# A nanobody against a Synergistales thiamine-binding domain protein

The target was a thiamine-binding protein domain-containing protein from Synergistales. Its site was a helical surface mixing small polar, hydrophobic and charged side chains.

Target sequence: MPVRPSGCRRKRVKQGRREEKIPERERGIPVCSLEKTMTCELSFLPIQAEDYSSEVKKVLSMIKNSGLEHIVGDMSTTVRGDPQTVWSLVEAIYDSMFTQCRFVLDIRVSNVCGCN

Starting binder, a 125-residue nanobody (VHH): DVQLVESGGGLVNPGGSLRLSCAASGRSVSTLNTGWFRQAPGKEREFVVAITRHGIITDAVSLEGRFTISRDNAKNTVYLQINSLRPEDTAVYYCASSLRKSALGLRNPESYDYWGQGTLVTVSS

Predicted complex (target, then binder):
Amino acid sequence: MPVRPSGCRRKRVKQGRREEKIPERERGIPVCSLEKTMTCELSFLPIQAEDYSSEVKKVLSMIKNSGLEHIVGDMSTTVRGDPQTVWSLVEAIYDSMFTQCRFVLDIRVSNVCGCN
Amino acid sequence: DVQLVESGGGLVNPGGSLRLSCAASGRSVSTLNTGWFRQAPGKEREFVVAITRHGIITDAVSLEGRFTISRDNAKNTVYLQINSLRPEDTAVYYCASSLRKSALGLRNPESYDYWGQGTLVTVSS
């Protein structure tokens, strides 16, 4: 049963690690298993033009103190971890900052494993 | 049901430090959101800091990071470290816990289902 490049019916790998092993082997086709890890890109964007350095530093410190793997970029910070912990962080950031300044919090989430 | 017992309050000098403990029973602290509040005489109860069940910490910005929360799951205890104590920190400190799954609204005392009896911190003037 030759499975051509369209063999991405990986949703059949259904249950976890019981004996229901995956049905096929992949060679040459990059396959990222569905991870229990969430990747989340966060951008905290203060709306007004004044100096918001203390607010940005506060948000960054919350991310750094979360214990989640993270990478601080020029435009955003990426975090990775258990989905419930990532969502807890997002909620805590919003709750901490909504009385401090006007902002947009951009969030992009993915269940992709990040194929190193 | 969850029971919370605070300890560690007392009289301290300005500039000193104090660690309060909140021993929980009935549920693991790892399944609870836990917050610290304080109430000075004649004032409203004030949010200090919280730790979500997932370990995410949020604190009152006005307290300038002098208050640090930590959690010891093995002892089922949450701690509040208070540094650089000032006379205005004199208050009864309360530990509270919430069964909510969400971290939203944990600054609001009404989000908490269980409360300790409080422990008094007095900073000499």
């Amino acid at each position: 049963m030759p499975v051509r490049p369209s063999g991405c019916r990986r949703k059949r790998v259904k249950q976890g690690r019981r004996e229901e092993k995956i049905p096929e082997r992949e060679r040459g086709i990059p396959v990222c298993s569905l991870e229990k890890t969430m990747t989340c890109e966060l951008s905290f964007l203060p709306i007004q033009a004044e100096d918001y350095s203390s607010e940005v530093k506060k948000v960054l410190s919350m991310i750094k103190n979360s214990g989640l793997e993270h990478i601080v970029g020029d435009m955003s910070t990426t975090v990775r971890g258990d989905p419930q912990t990532v969502w807890s962080l997002v909620e805590a950031i919003y709750d901490s900052m909504f009385t401090q300044c006007r902002f947009v919090l951009d969030i992009r989430v993915s269940n992709v494993c990040g194929c190193n | 049901d969850v029971q919370l017992v605070e300890s560690g309050g007392g009289l301290v000098n300005p500039g000193g430090s104090l660690r309060l403990s909140c021993a929980a029973s009935g549920r693991s602290v790892s399944t609870l959101n836990t917050g610290w509040f304080r109430q000075a005489p004649g004032k409203e109860r004030e949010f200090v800091v919280a730790i979500t069940r997932h370990g995410i910490i949020t604190d009152a910005v006005s307290l300038e990071g002098r208050f640090t929360i930590s959690r010891d799951n093995a002892k089922n205890t949450v701690y509040l470290q208070i540094n650089s104590l000032r006379p205005e920190d004199t208050a009864v400190y309360y530990c509270a816990s919430s069964l909510r799954k969400s971290a939203l609204g944990l600054r609001n005392p009404e989000s908490y289902d269980y409360w300790g009896q409080g422990t008094l911190v007095t900073v000499s003037s």

Nothing was measured: all structures and binding outcomes were computational predictions. Numbering ran sequentially along each chain, not by an antibody scheme.

At the start, the binder's CDR2 loop lay against target Ser66, Gln84, Thr85, Ser88 and Leu89 and formed a salt bridge with Lys58, while CDR3 met target Glu91 and Asp95. Each step modified the best design so far, called the parent sequence.

## The CDR2 and CDR3 contact loops

Step 1. In terms of predicted binding, S102V with L106Y was a setback from the parent sequence. In CDR3, Ser102 had hydrogen-bonded to target Glu91, and Leu106 had grazed Asp95. The variant could not be placed reliably on the target. Valine lacks the hydroxyl for that bond and tyrosine needs more room, so either may have contributed.

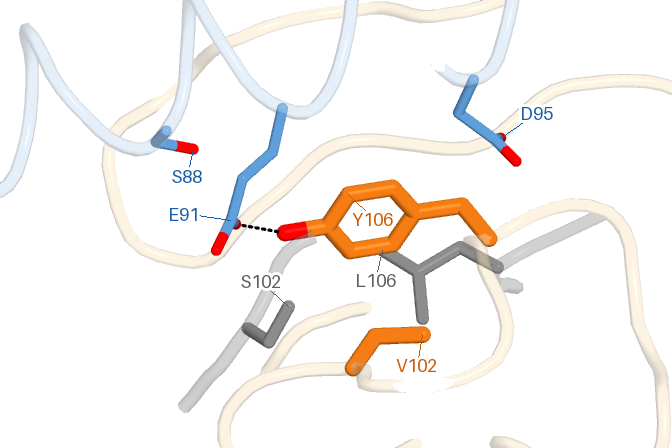
S102V and L106Y, with old side chains in gray, new ones in orange, and target Ser88, Glu91 and Asp95 in blue. Only one of the repeated predictions is pictured each time, with dashes for its possible hydrogen bonds; the text follows the consensus of the predictions, so the two can differ.

Step 2. The replacement R53W underperformed the parent sequence in predicted binding. Arg53, in CDR2, had made no consistent contact with the target, yet tryptophan left the binding position uncertain. The contacts did not explain this loss.

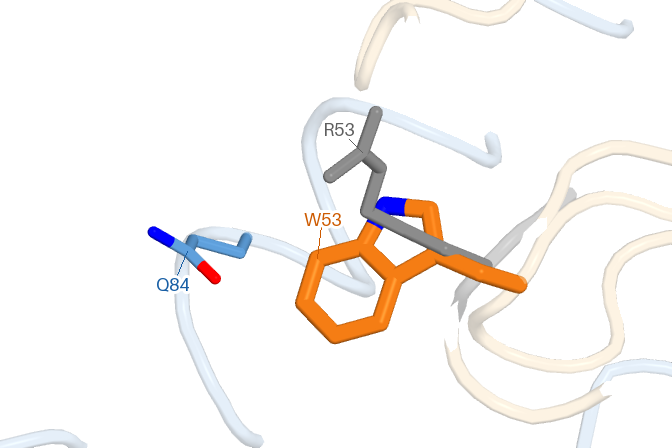
R53W, shown with target Gln84.

Step 3. Versus the parent sequence, T58I was predicted to bind better. In CDR2, Thr58 had only brushed target Met62, Ala92 and Ser96, whereas Ile58 packed against Ala92. Isoleucine keeps threonine's branched shape but is larger and nonpolar, which probably suited the alanine's methyl group. T58I was carried forward.

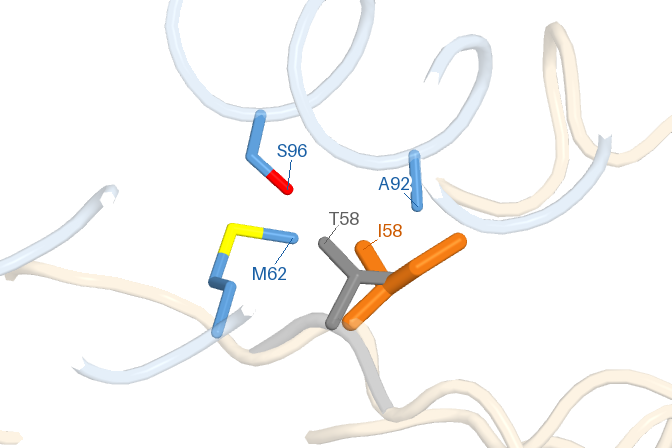
T58I, shown with target Met62, Ala92 and Ser96.

Step 4. The outcome of G105V with R107T was a large loss of predicted binding. The backbone of binder Gly105 had hydrogen-bonded to target Asp95, while Arg107 lightly touched Asp95 and Ser96. No dependable complex emerged. Valine may have disfavored a loop shape that glycine allowed, although the two replacements were not separated.

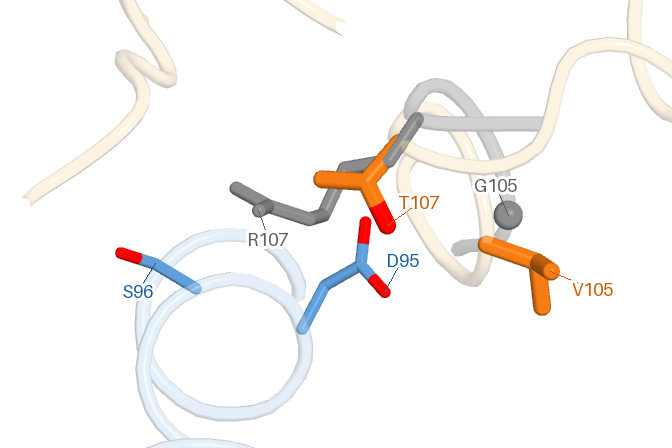
G105V and R107T, shown with target Asp95 and Ser96.

Step 5. Following T52I and S102K, the binder was predicted to bind much more weakly. Its Thr52 had hydrogen-bonded to target Ser88, and its Ser102 to Glu91. The variant had no well-defined placement. Losing a hydroxyl from each loop was a plausible cause, and any attraction between lysine and Glu91 apparently failed to compensate.

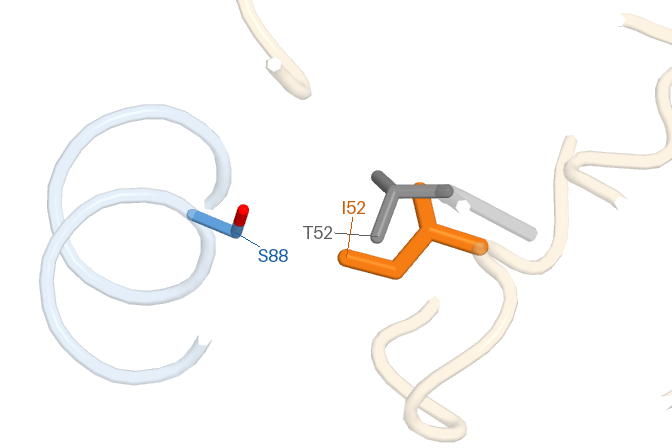
T52I, shown with target Ser88.

Step 6. In terms of computed binding, L106F was a major setback from the parent sequence. Binder Leu106 had scarcely reached target Asp95, but with phenylalanine the complex could not be modelled with confidence. So faint a contact did not explain the loss. An aromatic ring may have fitted poorly within CDR3, consistent with the tyrosine in step 1.

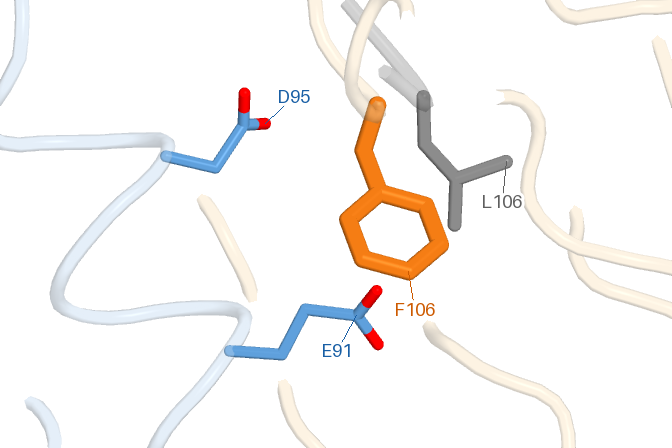
L106F, shown with target Glu91 and Asp95.

## The helix from target Gln84 to Ser96

Step 7. The pair I56L and L104V fell far short of the parent sequence in predicted binding. Binder Ile56 had nestled among target Ser66, Thr85, Ser88 and Leu89, and Leu104 had rested on Glu91. The variant's position was unresolved. Both replacements stayed hydrophobic but moved a branch point, suggesting that shape mattered at one or both sites.

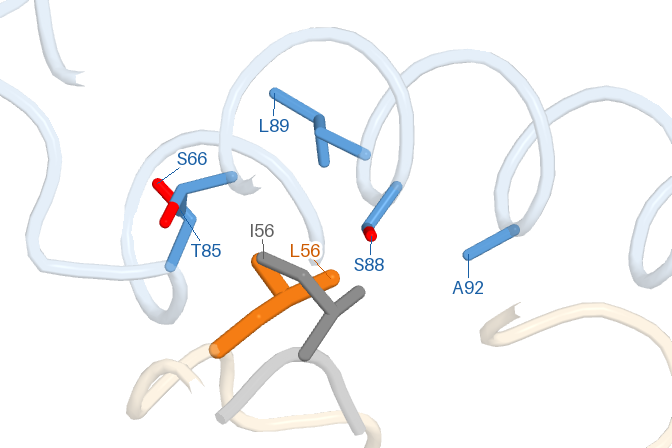
I56L, shown with target Ser66, Thr85, Ser88, Leu89 and Ala92.

Step 8. Versus the parent sequence, H54Y with L104F was predicted to bind better. Binder His54 had packed against target Gln84, Thr85 and Ser88. Tyr54 kept that packing and made a hydrogen bond to Gln84, which histidine had shown in the starting design but not in this parent. Binder Phe104 retained leucine's contact with Glu91 and also reached Tyr94. The larger rings probably covered the helix more fully, though neither could be credited alone. Both were carried forward.

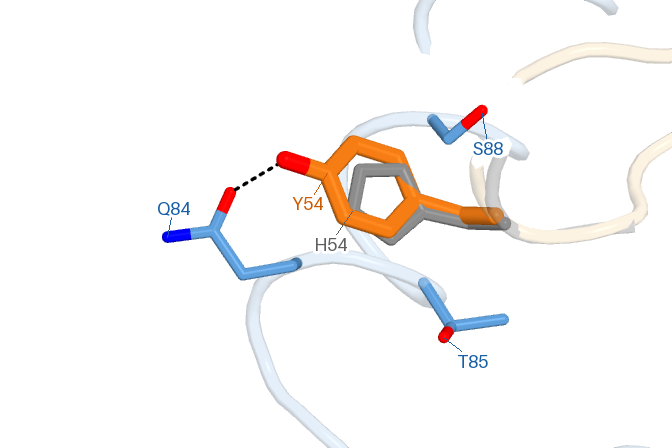
H54Y, shown with target Gln84, Thr85 and Ser88.

Step 9. The outcome of Y54N was a large loss of computed binding. Binder Asn54 still packed against target Thr85 but gave up tyrosine's packing on Gln84 and Ser88 and its bond to Gln84. It hydrogen-bonded to Ser88, while binder Thr52 lost its own bond to that serine and Ala103 gained packing there. The short amide seemed a poor substitute for the ring's broad surface.

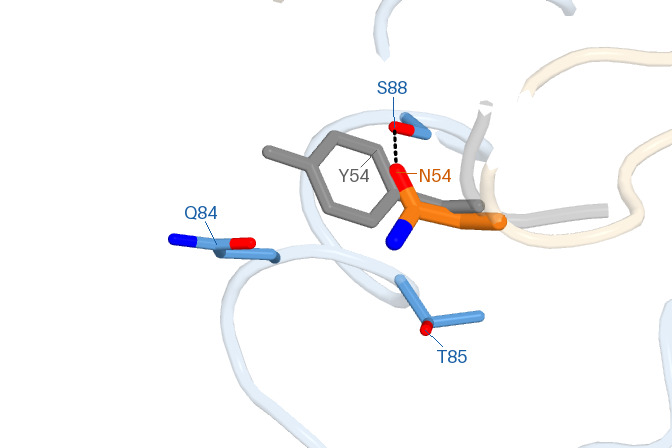
Y54N, shown with target Gln84, Thr85 and Ser88.

Step 10. Following R107E, the binder was predicted to bind more strongly. In the parent sequence, CDR3 Arg107 had sat close to target Lys58, another positive charge, whereas Glu107 merely brushed Ser96. Relief of that repulsion was a likely reason. The gain came even though binder Asp59 lost its salt bridge to Lys58 and Ser102 its hydrogen bond to Glu91. R107E was carried forward.

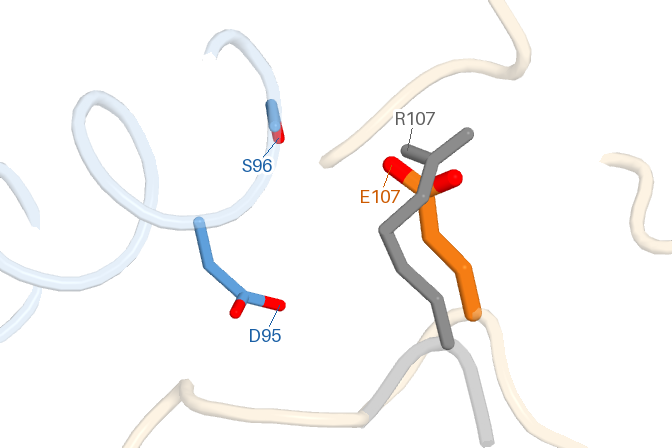
R107E, shown with target Asp95 and Ser96.

Step 11. In terms of predicted binding, Y54D was a setback from the parent sequence. Binder Asp54 still packed against target Gln84, Thr85 and Ser88, but it hydrogen-bonded to Ser88 instead of Gln84 and brought a negative charge near Asp82. Binder Thr52 lost its bond to Ser88 and Ile56 its contact with Thr85, while Glu107 gained a bond to Ser96. Like asparagine, aspartate may have competed with Thr52 for the serine.

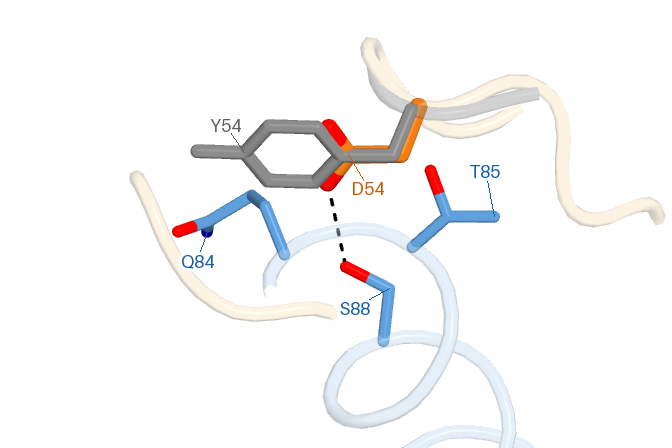
Y54D, shown with target Gln84, Thr85 and Ser88.

## The Ser66–Leu89 patch and the acidic Glu91–Asp95 patch on the target

Step 12. The pair I56S and S102N greatly underperformed the parent sequence in computed binding. Binder Ile56 had lain against target Ser66, Thr85, Ser88 and Leu89, while Ser102 by now only grazed Glu91. No reliable binding arrangement was found. Serine would supply little of isoleucine's nonpolar surface, but the asparagine may also have contributed.

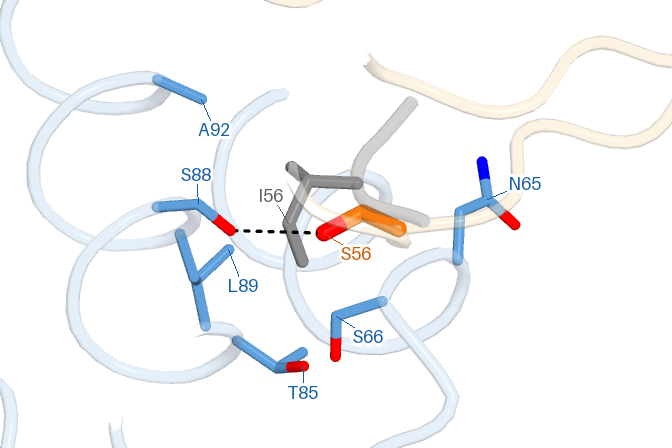
I56S, shown with target Asn65, Ser66, Thr85, Ser88, Leu89 and Ala92.

Step 13. Versus the parent sequence, I56F was predicted to bind far worse. Isoleucine's packing between target Ser66 and the Leu89 helix gave way to an uncertain placement of the binder. This single replacement indicated that hydrophobicity was not enough at position 56, where the rigid ring was probably too bulky.

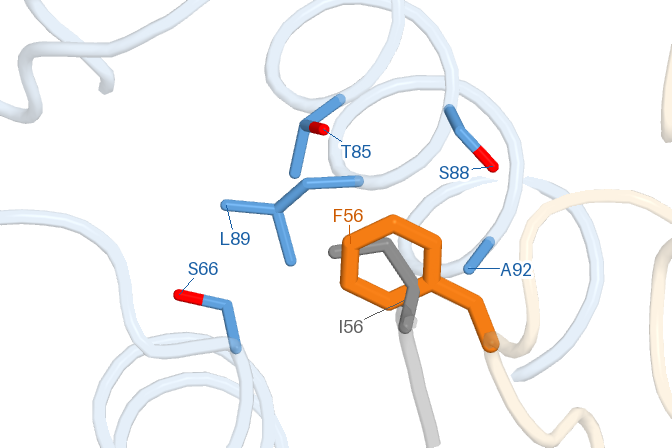
I56F, shown with target Ser66, Thr85, Ser88, Leu89 and Ala92.

Step 14. The outcome of E107P was a loss of predicted binding. Binder Glu107 had brushed target Ser96, and Pro107 touched Asp95 just as lightly. Binder Asp59 regained its salt bridge to Lys58 and Ser102 its bond to Glu91, so the contacts did not account for the result. Proline may have constrained the loop or removed a useful negative charge.

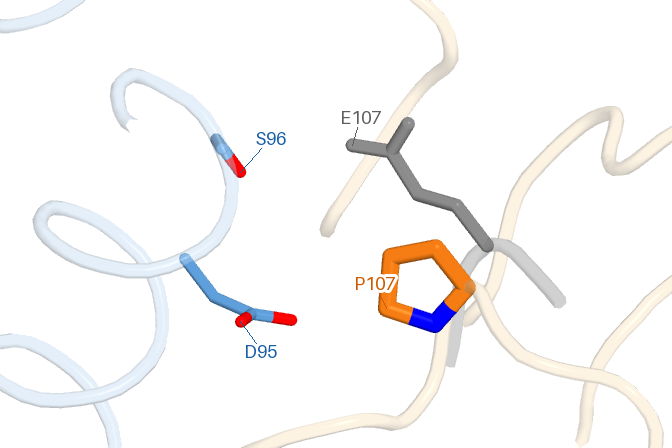
E107P, shown with target Asp95 and Ser96.

Step 15. Following S102N and A103Y, the binder was expected to bind much more weakly. Its Ala103 had packed against target Glu91 and Ala92, with a backbone hydrogen bond to Glu91, which Ser102 only skimmed. The variant could not be positioned with confidence. Tyrosine might have pushed the backbone away from the helix, but S102N was never tested alone and could have shared responsibility.

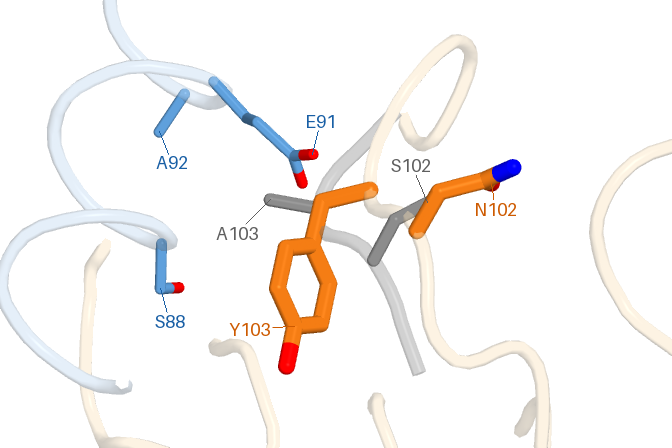
S102N and A103Y, shown with target Ser88, Glu91 and Ala92.

Step 16. In terms of modelled binding, F104Q with G105T was a major setback from the parent sequence. There, binder Phe104 had lain against target Glu91 and Asp95, and the Gly105 backbone had bonded to Asp95. The variant gave no trustworthy complex. Glutamine removed the ring's flat surface, and threonine, like valine in step 4, put a branched side chain in place of glycine. Either could have disturbed CDR3.

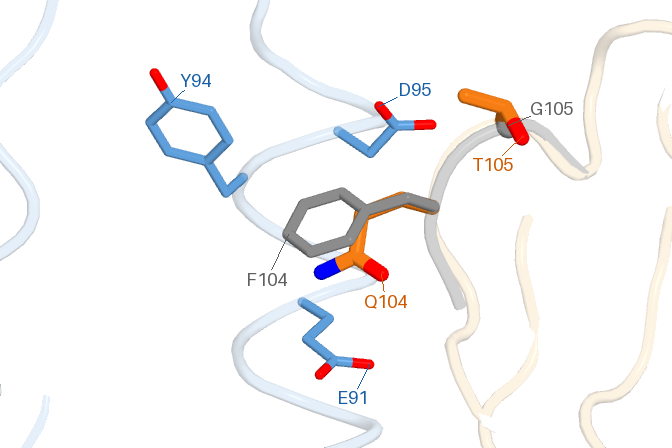
F104Q and G105T laid onto the parent sequence's pose, with target Glu91, Tyr94 and Asp95.

Step 17. The replacement I56Q fell far below the parent sequence in predicted binding. Binder Ile56 had packed against target Ser66, Thr85, Ser88 and Leu89, but no convincing placement emerged with glutamine. Despite its hydroxyl groups, this patch seemed to prefer a compact hydrocarbon to a flexible polar amide.

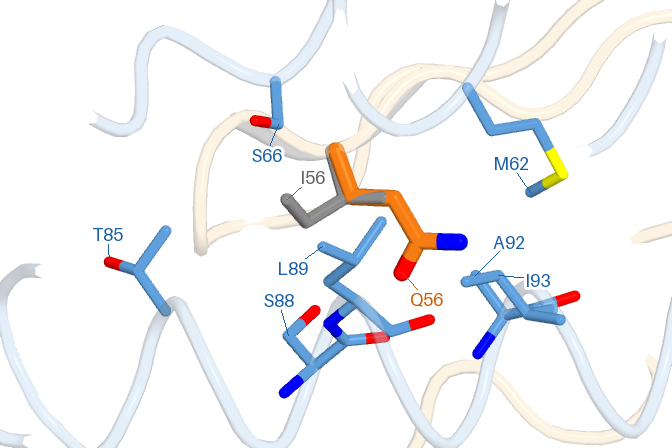
I56Q laid onto the parent sequence's pose, with target residues including Ser66, Thr85, Ser88 and Leu89.

Step 18. Versus the parent sequence, Y54R with I58F was predicted to bind far worse. Binder Arg54 kept tyrosine's packing, exchanged the hydrogen bond to target Gln84 for one to Thr85, and formed a salt bridge with Asp82. Binder Phe58 reached beyond Ala92 to Met62 and Ser96. The links from binder Asp59 to Lys58 and Ser102 to Glu91 also returned.

However, binder Ile56 lost contact with target Thr85, Phe104 left Asp95, and Glu107 came near that aspartate's like charge. The larger side chains may have shifted both loops, at a cost that outweighed the added contacts.

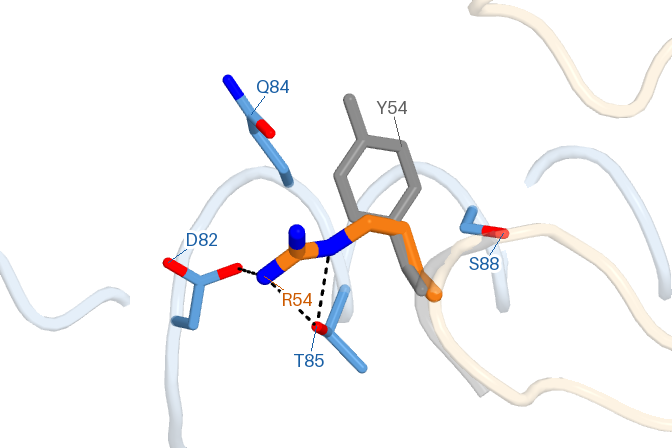
Y54R, shown with target Asp82, Gln84, Thr85 and Ser88.

## The whole interface

The best design came from step 10 and carried H54Y, T58I, L104F and R107E. It was predicted to bind far better than the starting design, and its interface was modelled with moderate confidence.

Final sequence: DVQLVESGGGLVNPGGSLRLSCAASGRSVSTLNTGWFRQAPGKEREFVVAITRYGIIIDAVSLEGRFTISRDNAKNTVYLQINSLRPEDTAVYYCASSLRKSAFGLENPESYDYWGQGTLVTVSS

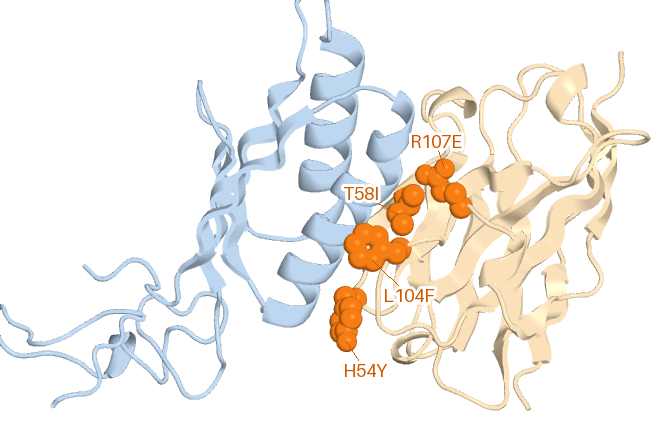
The final complex, with the target in pale blue, the binder in pale orange, and side chains that differ from the start as orange spheres.

In the binder's CDR2, the predictions favored a hydroxyl at Thr52 to bond with target Ser88, a tyrosine at 54 to cover the helix and bond with Gln84, and an isoleucine at 58 against Ala92. Ile56 appeared to need both its shape and its nonpolar character, since every variant that replaced it fared far worse. Nearby, the backbone of binder Asp59 bonded to target Lys58 and framework Val61 packed against Lys58 and Gln100, though neither position was varied.

In CDR3, the predictions favored small residues, Ala103 and Gly105, whose backbones bonded to target Glu91 and Asp95, with Phe104 packing between them. Support for these choices, as for Thr52, came only from paired replacements. At 107, glutamate was preferred to arginine or proline.

The predictions argued against short polar side chains at binder position 54, a ring or polar group at 56, and the aromatic replacements tried at 53 and 106, even though those two positions had little or no target contact. Extra salt bridges did not by themselves improve predicted binding, which seemed to depend more on close packing along the helix and on keeping like charges apart.